Recognition of a PVC group toxin by an antibody Fv

The binder covered a largely hydrophobic patch of strands on a toxin from the PVC group, together with adjoining loops, two short helical stretches and a few charged side chains. The structures and binding effects described here were all computed, and none was measured.

Target: MKKVFDWNNAKNKKLIKERHISFEAVVSLIESGNIIALVTGKGKYAHQKQFIVELNRYIYVIPFVEDEKKIFLKTIIPSRRLTKKFLSGGTGHEKI

Starting design: VH: QVQLVQSGAELKKPGSSVKVSCKASGYSDDYFFNNWVKQAPGQGLEWIGRIFLFIDVTHYNQDFKDKATLTVDKSTNTAYMELSSLRSEDTAVYYCARSYFRGDYDWGQGTLVTVSS VL: DIQMTQSPSTLSASVGDRVTITCKASENIGLYLSWYQQKPGKAPKLLIYGGSKQQTGVPSRFSGSGSGTDFTLTISSLQPDDFATYYCGQARNQSLTFGQGTKVEVK

Predicted structure:
């Protein structure tokens, strides 16, 4: 039984406008299996799960909740710490 | 305390098929990646493919796309690899490997598949 | 595909030696590099992930370094339990590719 992805449409418009990234782009990565990890949140966020993905050589965290039929994506958070952890082999000296 | 237990050794004739199982315990959900790896006698490790169980997405090494079929039975937490049209070069130990993160794998004990006439 | 080239293929060493194994990727893999130990008749065992991070329970004499394309596994003082074959493996692009292996054997 395959769940569908969903999100708040106003949040998606804000992400596109302010961060130039969409839930559709993230879902495309997830559905193609291009995922670094799926983890559970810590502390006060233990009720949420998080996809960790790479897009355009940067690492993003996508918190979500789920029920029997849906995976609801809450936001898309850029992570400098995880970008350094997974991609730092080129810091300061990489040619783009 | 993750445990991956694979099915026993198989002796097969050329042209037949084989289905290797890999049962997991200690995983409480479907958040993990399941990989299959081939090791021919005296040789190194060769990746066959993987499945991300949470959304049932499968990727194959191009060299195995027409040889291997990967599936999972979530109700028994068991992954399967079927090898078709067996040939002598398919003789190898086949490993399953699982992790929640890309690259941090727990390995099963291996299953020897021998293909001989 | 990203190709991984290990060096050397075979290495003779004595207990107490410092052992260095190198692994070169055909393109930049960041820190998506792991090292595995395999003994005859056994499954591979994860030693190092993320280029340099020790897996739980791995002795401190095992260390990893490098990033991008060039990676090194070092055993600071070889022990009898360390005679085995070692593999590097990359996970940068969703597939796994492995080096051909380095057999560390008794001198």
């Amino acid at each position: 039984m395959k769940k569908v992805f969903d999100w708040n449409n106003a949040k998606n418009k804000k992400l596109i406008k302010e961060r130039h990234i969409s839930f559709e782009a993230v879902v495309s990565l997830i559905e193609s299996g291009n995922i670094i990890a799926l983890v559970t949140g810590k502390g006060k966020y233990a009720h949420q799960k998080q996809f960790i993905v790479e897009l355009n050589r940067y690492i993003y965290v996508i918190p979500f909740v789920e029920d029997e039929k849906k995976i609801f994506l809450k936001t898309i958070i850029p992570s400098r710490r995880l970008t350094k952890k997974f991609l730092s082999g080129g810091t300061g000296h990489e040619k783009i | 305390q993750v445990q991956l237990v694979q099915s026993g050794a198989e002796l097969k004739k050329p042209g037949s098929s084989v289905k290797v199982s890999c049962k997991a315990s200690g995983y409480s959900d479907d958040y993990f990646f399941n990989n299959w790896v081939k090791q021919a006698p005296g040789q190194g490790l060769e990746w066959i493919g993987r499945i991300f169980l949470f959304i049932d997405v499968t990727h194959y090494n191009q060299d195995f796309k027409d040889k291997a079929t990967l599936t999972v039975d979530k109700s028994t937490n068991t992954a399967y690899m079927e090898l078709s049209s067996l040939r002598s070069e398919d003789t190898a130990v086949y490993y399953c490997a699982r992790s929640y993160f890309r690259g941090d794998y727990d390995w099963g004990q291996g299953t020897l598949v021998t293909v001989s006439s | 595909d990203i190709q991984m080239t290990q060096s050397p293929s075979t290495l003779s060493a004595s207990v107490g030696d410092r052992v260095t194994i190198t692994c070169k990727a055909s393109e930049n893999i960041g820190l998506y590099l792991s090292w595995y130990q395999q003994k005859p008749g056994k499954a591979p065992k994860l030693l190092i992930y993320g280029g340099s991070k020790q897996q739980t329970g791995v002795p401190s004499r095992f260390s990893g370094s490098g990033s991008g394309t060039d990676f090194t596994l070092t055993i600071s003082s070889l022990q009898p339990d360390d005679f085995a074959t070692y593999y590097c493996g990359q996970a940068r692009n969703q597939s796994l590719t492995f080096g051909q292996g380095t057999k560390v054997e008794v001198k």

Numbering runs sequentially along each chain. Antibody residues are marked heavy or light, and all others belong to the toxin. Each variant was built on, and compared with, the reference: the best design up to that point.

1. Three heavy changes came together: Y to E at position 31, R to N at 50 and F to Y at 54. Heavy Y31 had touched L38 and K49, heavy R50 the G33 backbone, and heavy F54 a cluster of L38, F51, F64, E66 and I71. The set was predicted to be tolerated, and the reference stayed. A salt bridge from heavy E31 to K49 and a hydrogen bond from heavy Y54 to E66 perhaps offset the lost G33 and I71 contacts.

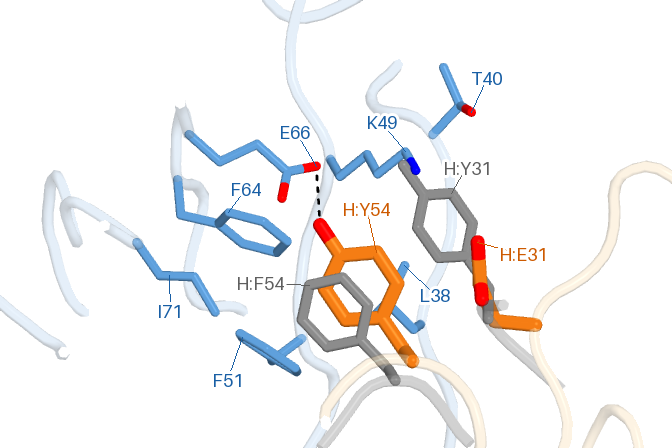
Heavy F54Y and Y31E near L38, K49 and E66, with old side chains gray, new ones orange and target residues blue. Dashes in these pictures mark polar contacts in a single prediction; the text goes by what most predictions agree on, which may be fewer bonds.

2. R became N at heavy position 102 in CDR-H3, where arginine had hydrogen-bonded to N34, I35 and I36. The ranking hardly moved, and the change was not kept. Asparagine preserved only the backbone pairing with I36, suggesting that the main chain mattered most here.

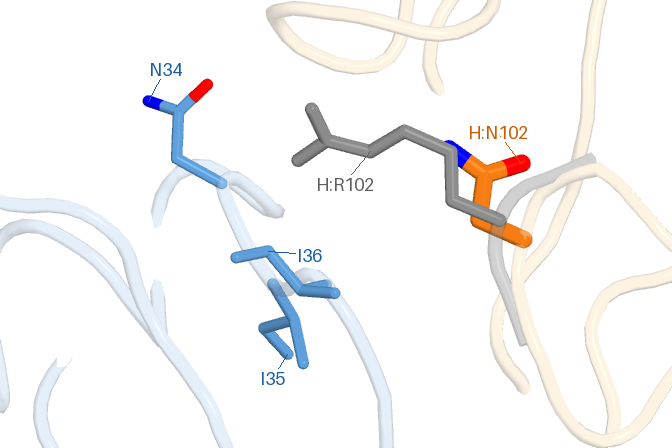
Heavy R102N beside N34, I35 and I36.

3. The heavy chain received I to H at position 55, which had rested on I30, and Y to F at 100, which had grazed I36, A37 and L38. This variant ranked far lower, with no reliable binding geometry. Polar histidine may have suited the greasy I30 poorly, but the changes were not separated.

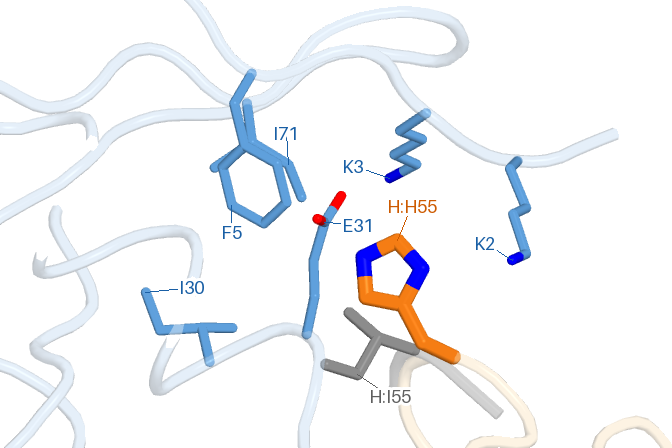
Heavy I55H near F5, I30 and E31.

4. Heavy position 55, against I30, changed from I to V. This was predicted to be tolerated, without displacing the reference. Valine touched I30 and E31, so a smaller aliphatic group apparently sufficed.

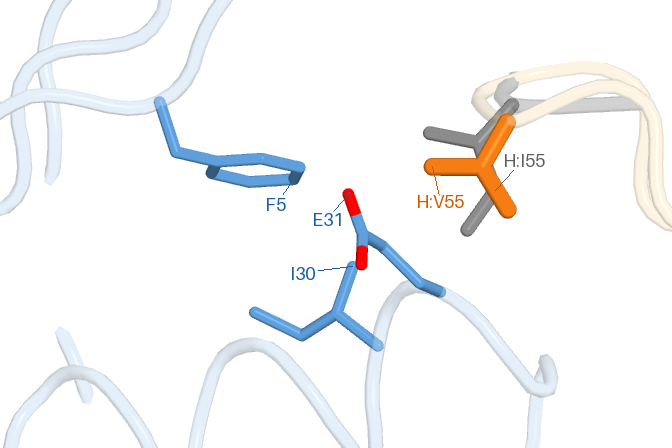
Heavy I55V with F5, I30 and E31.

5. This variant combined F to H at heavy position 33, F to D at heavy 54 and N to A at light 28. The phenylalanines had covered I35 and the F51 cluster, respectively; the asparagine had no lasting contact. The combination was predicted to be severely damaging, and its placement was uncertain. Putting a carboxylate among hydrophobic residues and near E66 was one plausible cause.

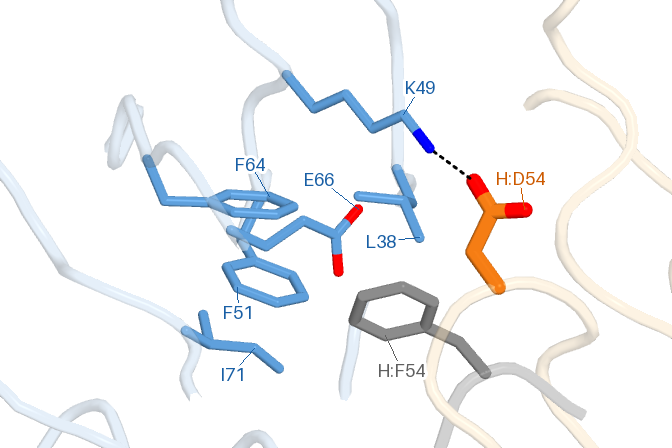
Heavy F54D among L38, F51, F64, E66 and I71.

6. In CDR-L3, Q became I at light position 94, which lay against N34. The variant ranked higher and became the reference. Isoleucine still touched N34, while heavy I55 gained E31, light L31 gained packing on F86, and heavy V57 left G33. These small shifts did not clearly explain the gain.

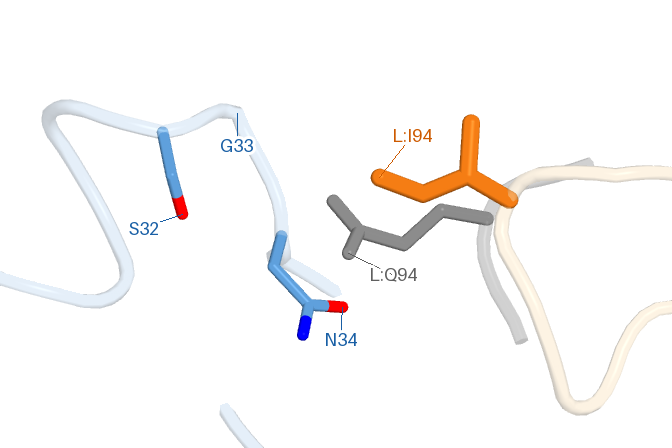
Light Q94I beside G33 and N34.

7. Light Y32, which had contacted I36, F86 and L87 and hydrogen-bonded to E54, was changed from Y to R. The prediction was severely damaging, with no dependable arrangement of the complex. Arginine might have paired with E54, but probably could not replace the ring against its hydrophobic neighbors.

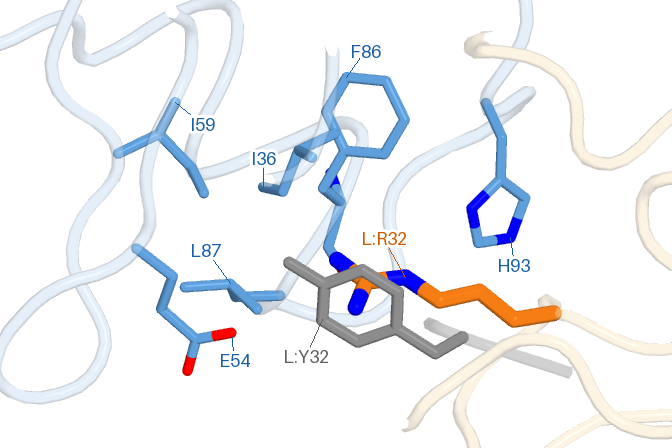
Light Y32R near I36, E54, F86 and L87.

8. I to L at heavy position 55 accompanied G to Y at light 30. The isoleucine had touched I30 and E31; the glycine had only skimmed F86 and L87. Predicted to be advantageous, the pair entered the reference. Leucine kept I30, tyrosine lay on L87, and heavy F101 reached I36. Added hydrophobic burial may have helped, though neither change was tested alone.

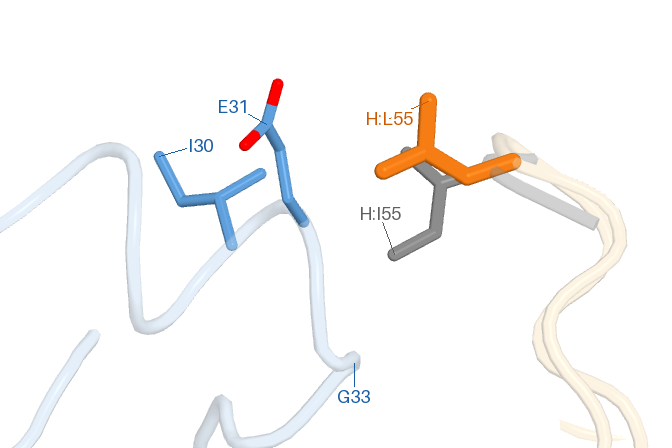
Heavy I55L near I30 and E31.

9. At light position 92, R to Y replaced the salt-bridge partner of E54. The variant ranked far lower. Tyrosine scarcely reached E54, and the binder shifted, with heavy R102 taking over the salt bridge and losing its bonds to N34 and I35. The original charge pair seemed to hold the loops in register.

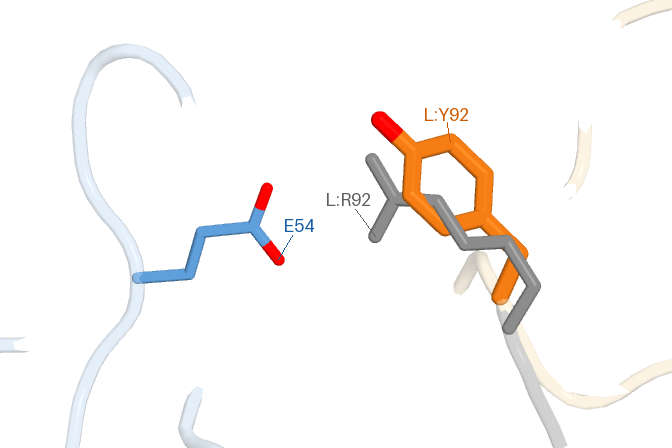
Light R92Y opposite E54.

10. R became F at heavy position 50, previously hydrogen-bonded to the G33 backbone. The change was predicted to be tolerated, but was not adopted. Phenylalanine merely brushed G33, implying, as in variant 1, that this bond was dispensable.

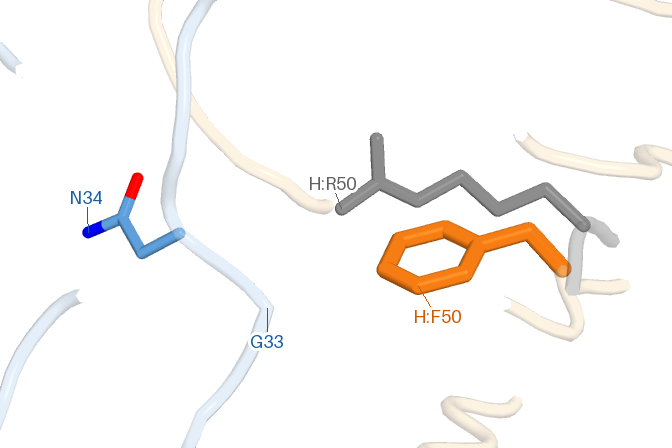
Heavy R50F beside G33 and N34.

11. CDR-L1 took L to K at light position 31 and Y to R at 32. Leucine had packed on F86 and paired with its backbone; tyrosine had covered I36, F86 and L87. A much lower ranking followed. Lysine touched S88 instead, and arginine retained only F86. Given variant 7, losing the tyrosine could have been enough.

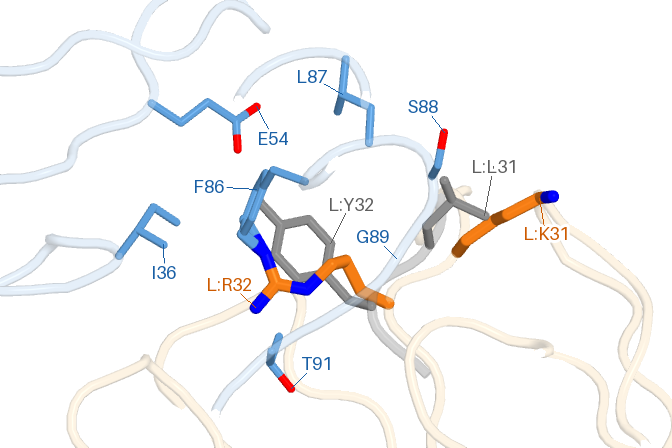
Light L31K and Y32R near I36, F86, L87 and S88.

12. R to N at heavy position 102 joined Y to R at light 32 and R to Y at light 92. The old residues had engaged N34 through I36, the F86 patch and E54, respectively. Together they were predicted to be severely damaging. Heavy N102 and light R32 both lay on F86, and the backbone pairings with I36 and F86 vanished. Light Y92 hydrogen-bonded to E54, apparently without compensating.

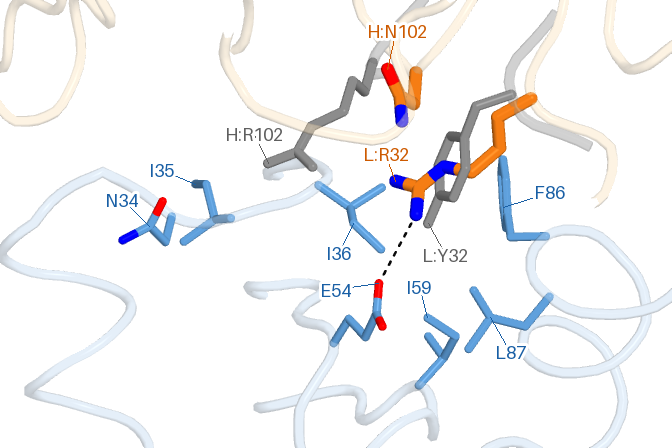
Light Y32R and heavy R102N around I36, E54 and F86.

13. Y became E at heavy position 31, against L38 and K49, and H became Y at heavy 59, against S32 and G33. The pair ranked far lower. Glutamate found no stable partner, and although tyrosine bonded to the S32 and G33 backbone, light I94 lost N34. Since the glutamate had been tolerated in variant 1, either context or crowding by tyrosine may have been responsible.

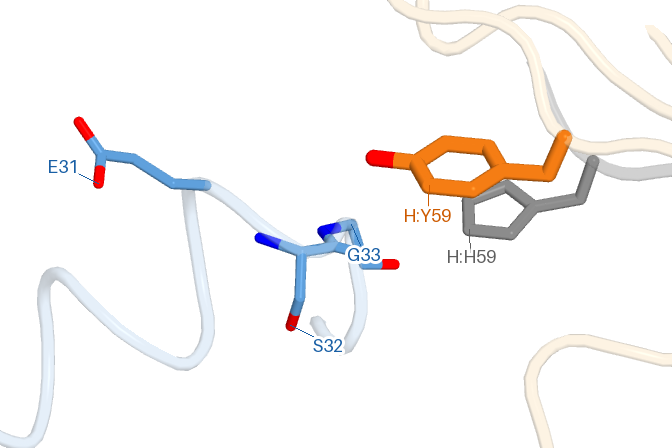
Heavy H59Y along E31, S32 and G33.

14. The heavy chain took Y to W at position 31, which had touched L38 and K49, and R to Y at 50, which had bonded to G33. The variant ranked lower. Tyrosine kept the G33 backbone bond, but tryptophan lost K49 and heavy H59 left G33. The bulky indole possibly fitted less well.

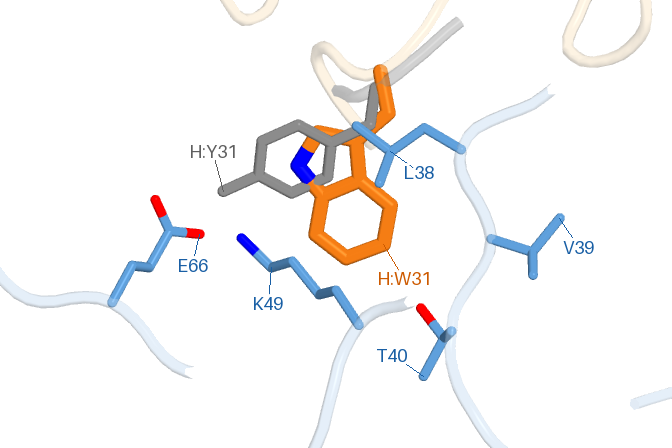
Heavy Y31W near L38 and K49.

15. The heavy changes were Y to V at position 31, V to Q at 57 and Y to K at 100. The first residue had packed on L38 and K49; the others had lightly touched E31 through G33 and I36 through L38, respectively. The set was predicted to be advantageous and was carried forward. Valine kept both partners, glutamine hydrogen-bonded to the I30 and E31 backbone, and lysine lay on V39. Firmer contacts at two loose positions plausibly outweighed losses such as heavy L55 leaving I30, though credit could not be divided.

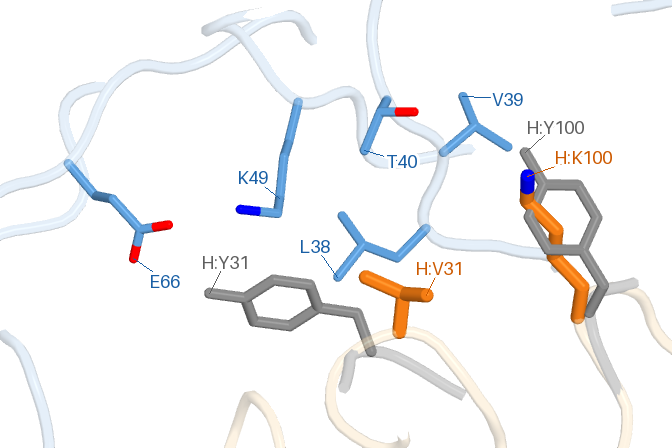
Heavy Y31V and Y100K near L38, V39 and K49.

16. F to I at heavy position 54, in the F51 cluster, came with Y to M at light 30, on L87. This ranked far lower. Isoleucine kept L38, F51 and F64 but lost K49, E66 and I71, while methionine turned to R57 and heavy V31 lost its contacts. The missing rings probably left hydrophobic surface uncovered, in unknown shares.

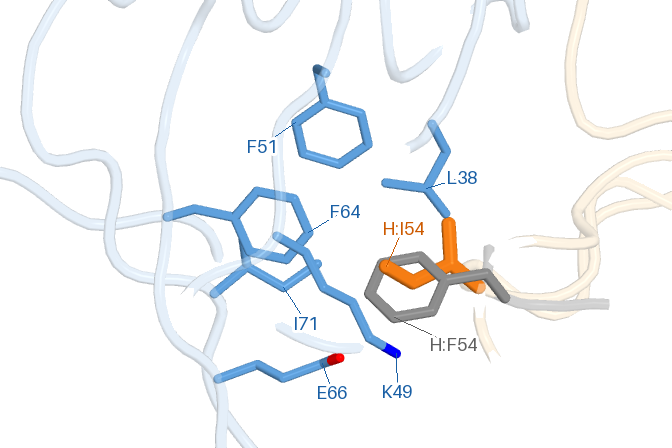
Heavy F54I among L38, F51, F64 and I71.

The best design was variant 15, which ranked far higher than the start and had a confidently modelled interface. It carried heavy V31, L55, Q57 and K100, and light Y30 and I94.

Final design: VH: QVQLVQSGAELKKPGSSVKVSCKASGYSDDVFFNNWVKQAPGQGLEWIGRIFLFLDQTHYNQDFKDKATLTVDKSTNTAYMELSSLRSEDTAVYYCARSKFRGDYDWGQGTLVTVSS VL: DIQMTQSPSTLSASVGDRVTITCKASENIYLYLSWYQQKPGKAPKLLIYGGSKQQTGVPSRFSGSGSGTDFTLTISSLQPDDFATYYCGQARNISLTFGQGTKVEVK

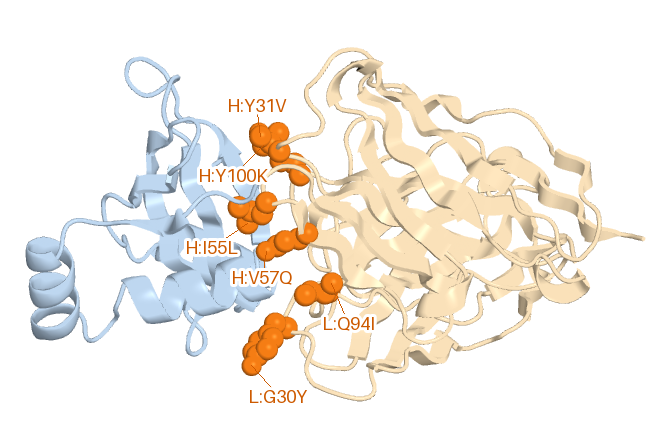
The final complex, with the target pale blue, the binder pale orange and side chains differing from the start as orange spheres.

The predictions favored an aromatic ring at heavy 54 against L38, F51, F64 and I71, tyrosine at light 32 against F86 and L87, and arginine at light 92 opposite E54. Heavy F101, never varied, covered A37, V39 and I52, while heavy 102 and light 31 paired with the backbone of I36 and F86. Around this core, the higher-ranked designs had aliphatic residues at heavy 55 and light 94, tyrosine at light 30, and the combination of a compact heavy 31, a hydrogen-bonding heavy 57 and lysine at heavy 100. Heavy 50 and the side chain of heavy 102 appeared permissive. The clearest things to avoid were arginine at light 32 and tyrosine at light 92. On evidence from combined changes only, the predictions also disfavored a nonaromatic heavy 54, histidine at heavy 55 and larger rings at heavy 31 or 59.